# Shaping a minibinder against a Lygus hesperus protein

A leucine on a helix near the target's amino terminus lies amid a hydrophobic patch, with acidic side chains and a loop around its edges. The target is tubulin polymerization-promoting protein family member 2 from Lygus hesperus, possibly a single domain of it, and the binder is a helical protein of 78 residues.

Target sequence: MPENAVISSDLKALYEELYKVYTRYCQLGNHHTTTHLDSRSWKKLVMESGLLGGTYTRNDIDLTFVRVRTRQSNTINFEQFLQALDEVAHRSHNDINQVIYKVCSFYSSYTCDIPLPYSLCIHRSPL

Starting binder: MKPPEDMTEEEMVLDMISMFQKIKETGDEEVKKEWLKRAKIYRKLKNSAYLKFVIRILKSIIKQIMKVYKEERRRANQ

All structures here are computed, and the effect of each sequence change is likewise inferred from prediction, not measured.

At the outset, binder helices 1 and 3 meet the target. The binder's Ile17, Phe53, Val54, Ile57 and Leu58 gather around target Leu11, while its Lys52, Arg56 and Glu72 form salt bridges with target Glu79, Asp86 and Arg124, respectively. Every swap is made in the binder, and each variant is built on and compared with the incumbent, the best design so far.

## Gln21Ile/Tyr69His

Should Gln21Ile/Tyr69His be made, recognition of the target is predicted to stay much the same. In helix 1, isoleucine extends the glutamine's contact with target Ile7 to Glu3 and Asn4. In helix 3, histidine gives up the tyrosine's packing and hydrogen bond with target Arg124. Gain and loss may cancel, or both may be minor. The starting design remains the incumbent.

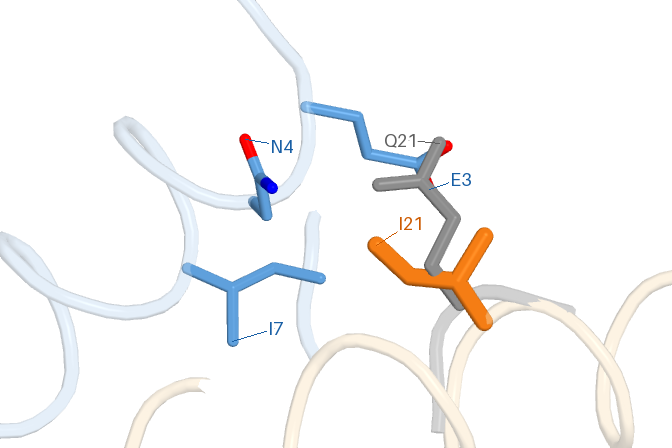
Gln21Ile beside target Glu3, Asn4 and Ile7, with the old side chain gray, the new one orange and target residues blue. The close-ups each come from a single predicted structure, whose polar contacts are dashed; the text counts only contacts that most of the models share.

## Phe20Tyr/Ile65Ala

Set against the incumbent, Phe20Tyr/Ile65Ala is computed to be about equivalent. The helix 1 ring trades packing on target Ile7 for a hydrogen bond to the backbone of Ser119. Alanine in helix 3 only grazes target Ile122, but binder Ile61 now packs there, perhaps compensating. Neither swap is kept.

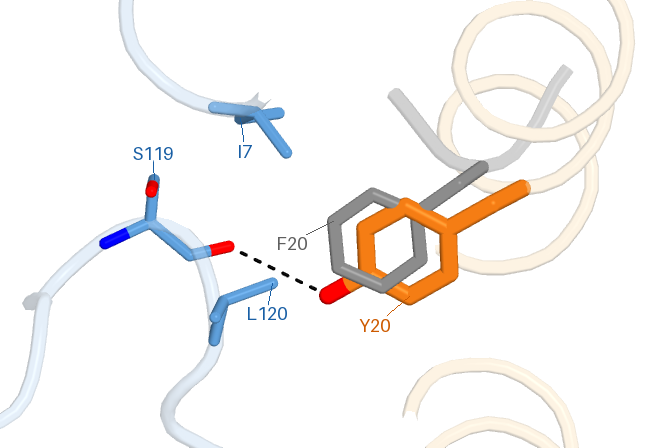
Phe20Tyr with target Ile7, Ser119 and Leu120.

## Phe53Leu/Glu72Val

If Phe53Leu/Glu72Val is tested, it should come out roughly level with the incumbent, which stays. Leucine lets go of target Leu11 and Leu14, keeps Tyr15 and Leu82, and reaches Leu18, so a smaller hydrophobic group seems able to serve this patch. Valine, far along helix 3, forfeits the salt bridge to target Arg124 at no evident net cost.

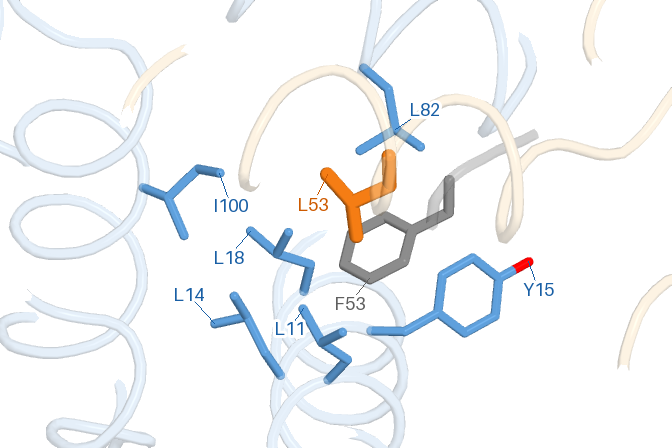
Phe53Leu among target Leu11, Leu14, Tyr15, Leu18, Leu82 and Ile100.

## Lys24Arg/Ile57Val

Swapped into the incumbent, Lys24Arg/Ile57Val boosts predicted binding. The helix 1 lysine hydrogen-bonds to the backbone of target Ser119. Arginine, whose guanidinium group can engage several partners at once, keeps that bond and adds another to the Cys121 backbone and a salt bridge with Glu3. Valine retains target Leu11, releases Ile96 and makes a backbone hydrogen bond to Asn97. Either swap could be responsible, and both pass into the new incumbent.

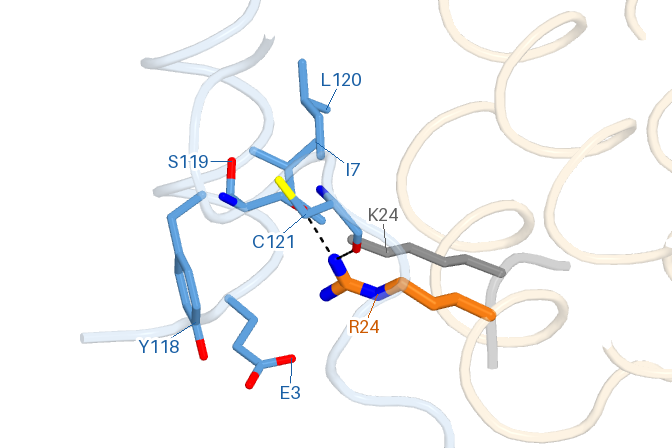
Lys24Arg with target Glu3, Ile7 and the stretch from Tyr118 to Cys121.

## Ile17Phe/Phe53Gln

Carrying Ile17Phe/Phe53Gln, the binder is predicted to be far weaker than the incumbent, and the model cannot place it reliably. Ile17 normally fits against target Asn4, Ile7, Ser8 and Leu11, where a ring may be too bulky. Glutamine brings a polar amide to the patch of target Leu14, Tyr15 and Leu82. Either could upset the interface, and both are discarded.

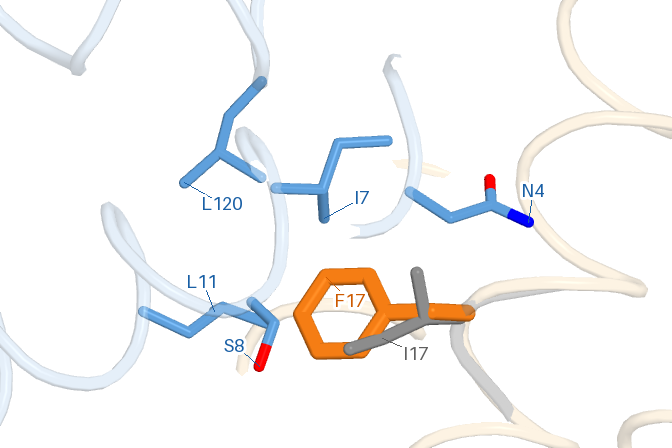
Ile17Phe laid onto the earlier design's pose, near target Asn4, Ile7, Ser8, Leu11 and Leu120.

## Glu25Gly/Ile65Ala

With Glu25Gly/Ile65Ala, predicted recognition continues essentially unaltered. Glycine removes a helix 1 negative charge close to target Glu3, but binder Gln21 loses its hydrogen bond to that residue. Alanine again gives up packing on target Ile122, suggesting that position 65 bears little load. The incumbent stands.

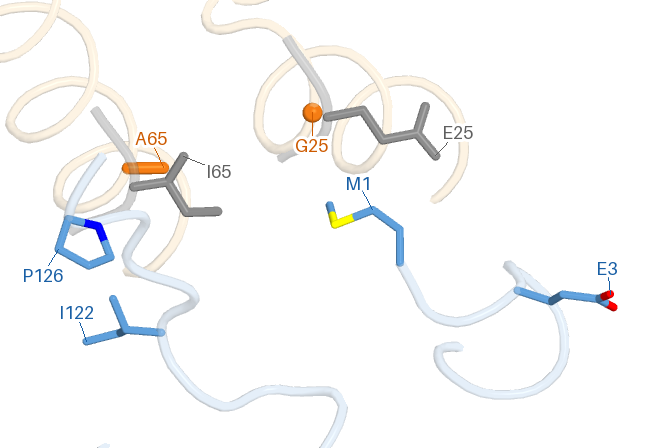
Glu25Gly/Ile65Ala with target Met1, Glu3, Ile122 and Pro126.

## Val57Ala/Glu72Leu

Compared with the incumbent, Val57Ala/Glu72Leu is computed to be worse and is set aside. Alanine preserves the backbone hydrogen bond to target Asn97 but no longer reaches Leu11, and neighboring binder Leu58 loses that contact too. Position 72 has no stable partner before or after. Thinner packing around target Leu11 is the likelier cause, though the swaps are not separated.

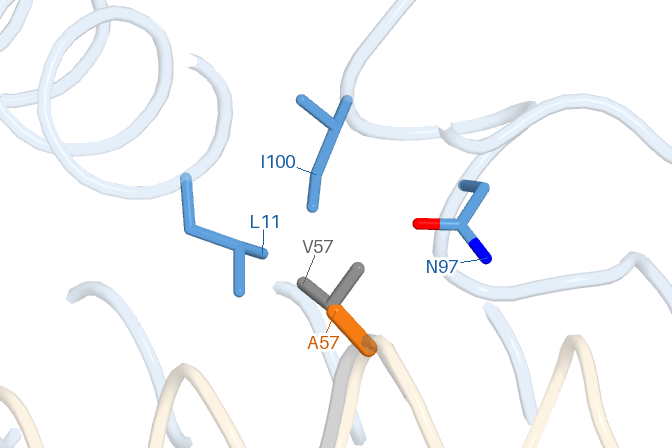
Val57Ala with target Leu11, Asn97 and Ile100.

## Leu14Asn/Gln64Asn

Leu14Asn/Gln64Asn is expected to finish far behind the incumbent, with no dependable binding orientation. The binder's Leu14, in helix 1, only brushes target Ser8, so its contacts explain little, although asparagine favors helices less and may disturb the fold. In helix 3, shortening Gln64 may put its hydrogen bond to target Asp95 out of reach. Both swaps are dropped.

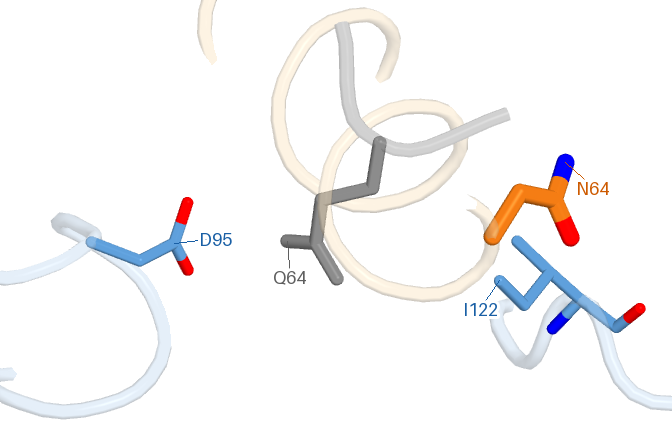
Gln64Asn laid onto the earlier design's pose, near target Asp95 and Ile122.

## Ser60Gly/Ile61Ala

Introduced into the incumbent, Ser60Gly/Ile61Ala strengthens modelled binding. Glycine surrenders the serine's hydrogen bonds to target Asp95 and Asn97, while alanine keeps Leu116 but loses Leu120, which binder Phe20 now contacts. These mostly lost contacts do not explain the gain. Possibly smaller residues let helix 3 settle more comfortably against the target. Both swaps are carried forward.

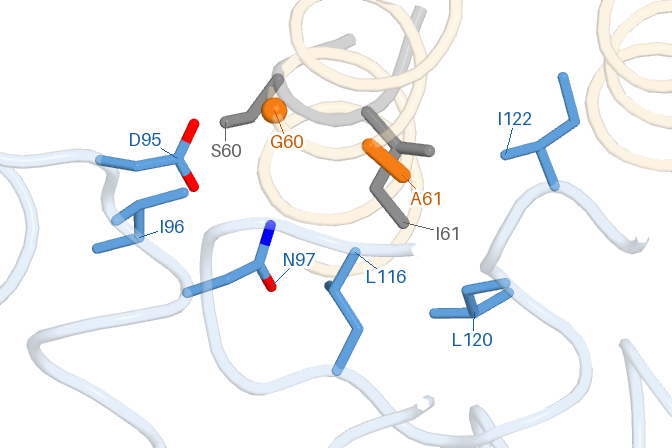
Ser60Gly/Ile61Ala with target Asp95, Ile96, Asn97, Leu116, Leu120 and Ile122.

## Gln21Arg/Ile65Leu

Carrying Gln21Arg/Ile65Leu, the design is predicted to bind much as the incumbent does. Where glutamine simply rests on target Glu3, arginine adds a salt bridge, hydrogen-bonds to Asn4 and packs on Ile7. Leucine firms up the contact with target Ile122. However, binder Phe20 leaves target Ile7 and binder Leu58 leaves target Leu11, which may offset these additions. Neither swap is adopted.

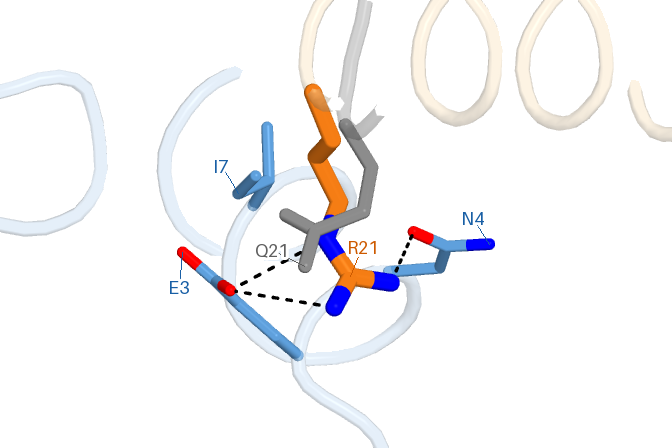
Gln21Arg with target Glu3, Asn4 and Ile7.

## Leu58Ile/Ile65Leu

Should Leu58Ile/Ile65Leu be made, predicted recognition hardly changes, and the incumbent holds. Isoleucine at 58 makes only glancing contact with target Leu11, but binder Tyr50 picks up packing there. Leucine at 65 loses even the isoleucine's light touch on target Leu120 and Ile122. Reshaping these side chains seems tolerable while they stay hydrophobic.

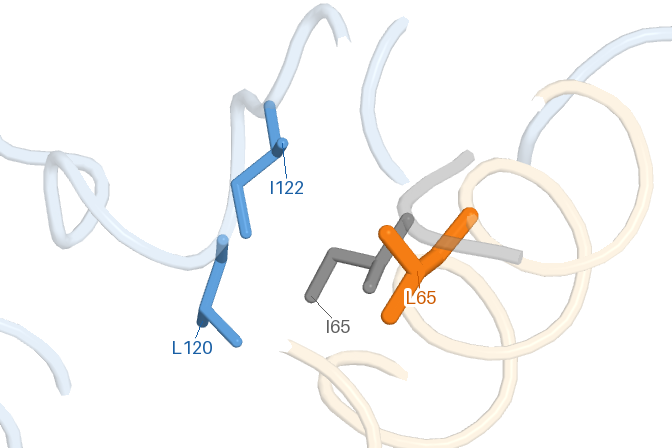
Ile65Leu with target Leu120 and Ile122.

## Ala49Val/Arg56Leu

Relative to the incumbent, Ala49Val/Arg56Leu is computed to be better. Near the start of helix 3, valine adds target Phe78 to the alanine's contact with Glu79. Leucine sacrifices the arginine's salt bridge to target Asp86, yet still packs there and also reaches Ile96. Binder Gln64 regains its hydrogen bond to target Asp95. Added hydrophobic burial plausibly outweighs the lost ion pair, and the two swaps enter the incumbent together.

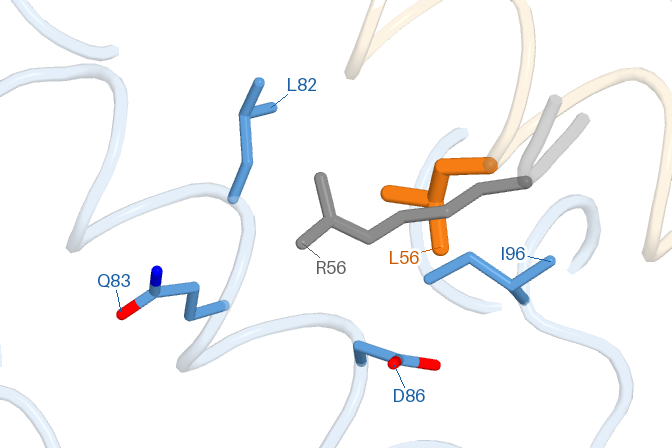
Arg56Leu with target Leu82, Gln83, Asp86 and Ile96.

## Phe53Asp/Leu58Gly

If tested, Phe53Asp/Leu58Gly should fall far behind the incumbent, as no trustworthy complex is modelled. Phe53 by now spans target Leu11, Leu14, Tyr15, Leu18 and Leu82, where burying a carboxylate would be costly. Glycine removes the side chain that packs on target Leu11 from position 58 and may also loosen helix 3. The pair is rejected.

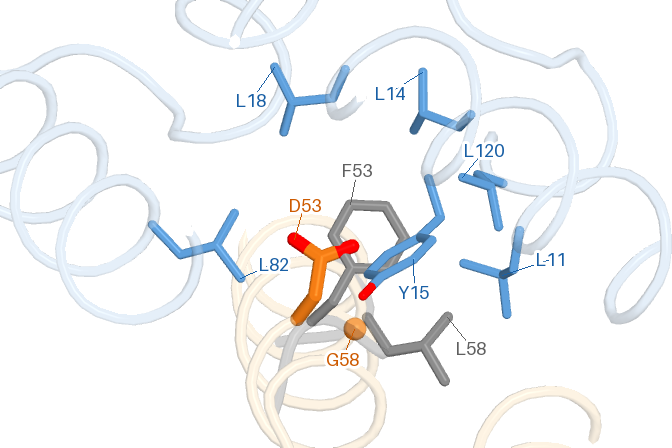
Phe53Asp/Leu58Gly laid onto the earlier design's pose, near target Leu11, Leu14, Tyr15, Leu18, Leu82 and Leu120.

## Phe20Leu/Glu25Arg

Swapped into the incumbent, Phe20Leu/Glu25Arg does not appreciably alter predicted binding. Leucine loses the ring's contacts with target Ile7 and Leu120. Position 25 stays peripheral, skimming target Ser125 and Leu127 instead of Arg124. A restored salt bridge between binder Glu72 and target Arg124 may compensate, or the ring may be dispensable. The incumbent is unchanged.

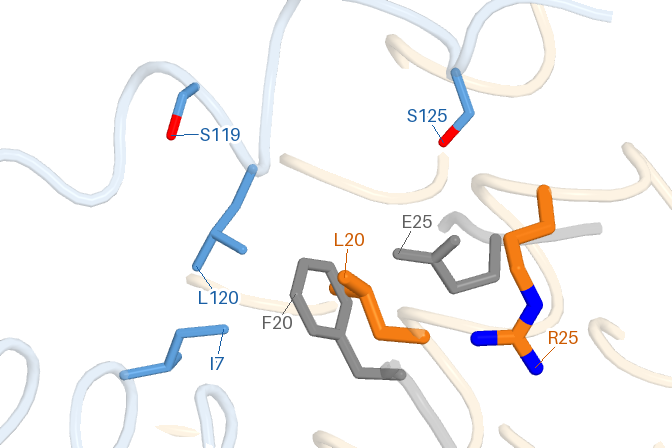
Phe20Leu/Glu25Arg with target Ile7, Ser119, Leu120 and Ser125.

## Glu25Lys/Gly60Lys

Carrying Glu25Lys/Gly60Lys, the design is expected to be a weaker binder than the incumbent. Lys25 gains a salt bridge with target Glu3 while binder Arg24 loses its own. Lys60 packs on target Ile96, where glycine only skirts Asp95 through Asn97, and binder Phe53 slips off target Leu18. Since glycine and arginine at 25 appear in neutral variants, crowding at 60 is a reasonable but unproven explanation. Neither lysine is kept.

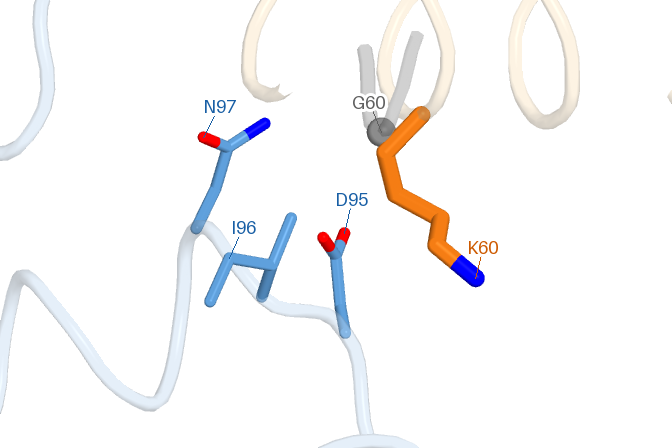
Gly60Lys with target Asp95, Ile96 and Asn97.

## Tyr50Phe/Tyr69Phe

Tyr50Phe/Tyr69Phe leaves predicted recognition far poorer, and the binder's placement becomes uncertain. Each swap removes a hydroxyl from helix 3. Tyr50 hydrogen-bonds to the backbone of target Lys12 while packing on Lys12 and Tyr15, and Tyr69 bonds to target Arg124 while packing on Ile122. The earlier histidine at 69 loses that bond without evident harm, which points tentatively to position 50. Both tyrosines stay.

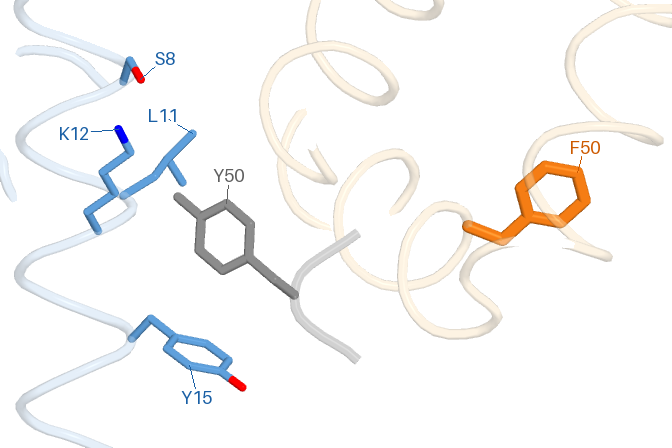
Tyr50Phe laid onto the earlier design's pose, near target Ser8, Leu11, Lys12 and Tyr15.

## Arg24Leu/Asn47Ala

Against the incumbent, Arg24Leu/Asn47Ala is computed to be far worse, yielding no convincing complex. Leucine can supply neither the arginine's salt bridge to target Glu3 nor its hydrogen bond to the Ser119 backbone. Asn47, in a binder loop, scarcely meets target Glu79, though it might help shape the loop. Losing the arginine is the more obvious suspect, and neither swap is retained.

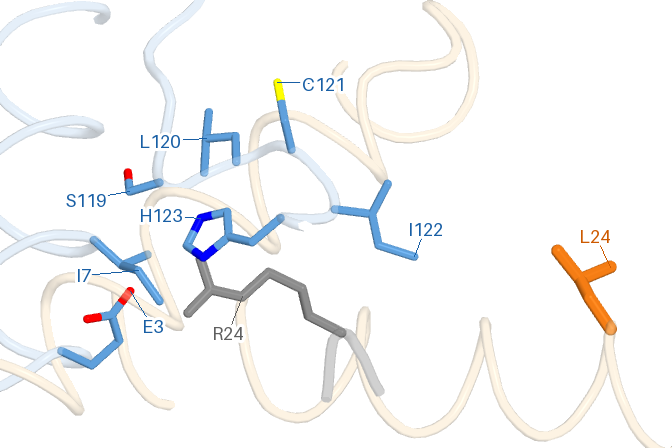
Arg24Leu laid onto the earlier design's pose, near target Glu3, Ile7 and Ser119 through His123.

## The resulting design

The best design overall carries Lys24Arg/Ala49Val/Arg56Leu/Ile57Val/Ser60Gly/Ile61Ala. It is predicted to bind far better than the starting design, and its interface is modelled with confidence.

Final binder: MKPPEDMTEEEMVLDMISMFQKIRETGDEEVKKEWLKRAKIYRKLKNSVYLKFVILVLKGAIKQIMKVYKEERRRANQ

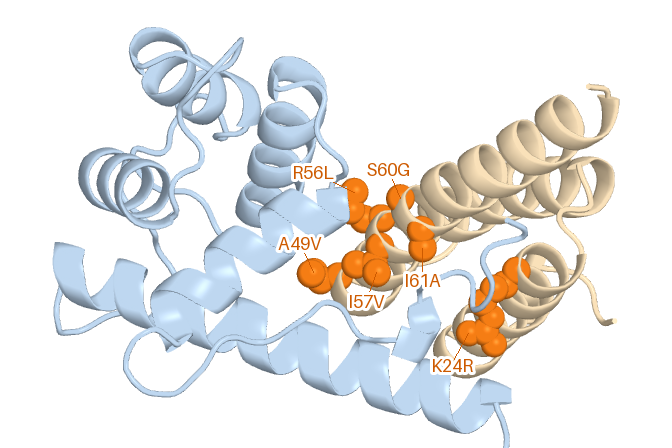
The whole final complex, with the target pale blue, the binder pale orange and side chains that differ from the start as orange spheres.

## What this target wants from a binder

The predictions favor a close hydrophobic fit around target Leu11, supplied by binder Ile17, Phe53, Val54, Val57 and Leu58. Leucine appears acceptable at 53 and isoleucine at 58. Binder Val49 and Leu56 extend this surface to target Phe78 and Ile96, and the small Gly60 and Ala61 are favored farther along helix 3.

Around that core, the predictions favor binder Arg24 linking target Glu3 to the Ser119 backbone, Tyr50 bonding to the target's Lys12 backbone, and Gln64 reaching target Asp95. Binder positions 20, 21, 25, 65 and 72 appear more forgiving, and extra contacts there need not improve predicted binding.

Because the swaps come in pairs, the cautions are provisional. The predictions argue against polar or charged groups at binder position 53, a ring at 17, trimming 57 to alanine or 58 to glycine, and a long side chain at 60. They also favor keeping binder Leu14 and preserving the hydrogen-bonding reach of positions 24, 50 and 64.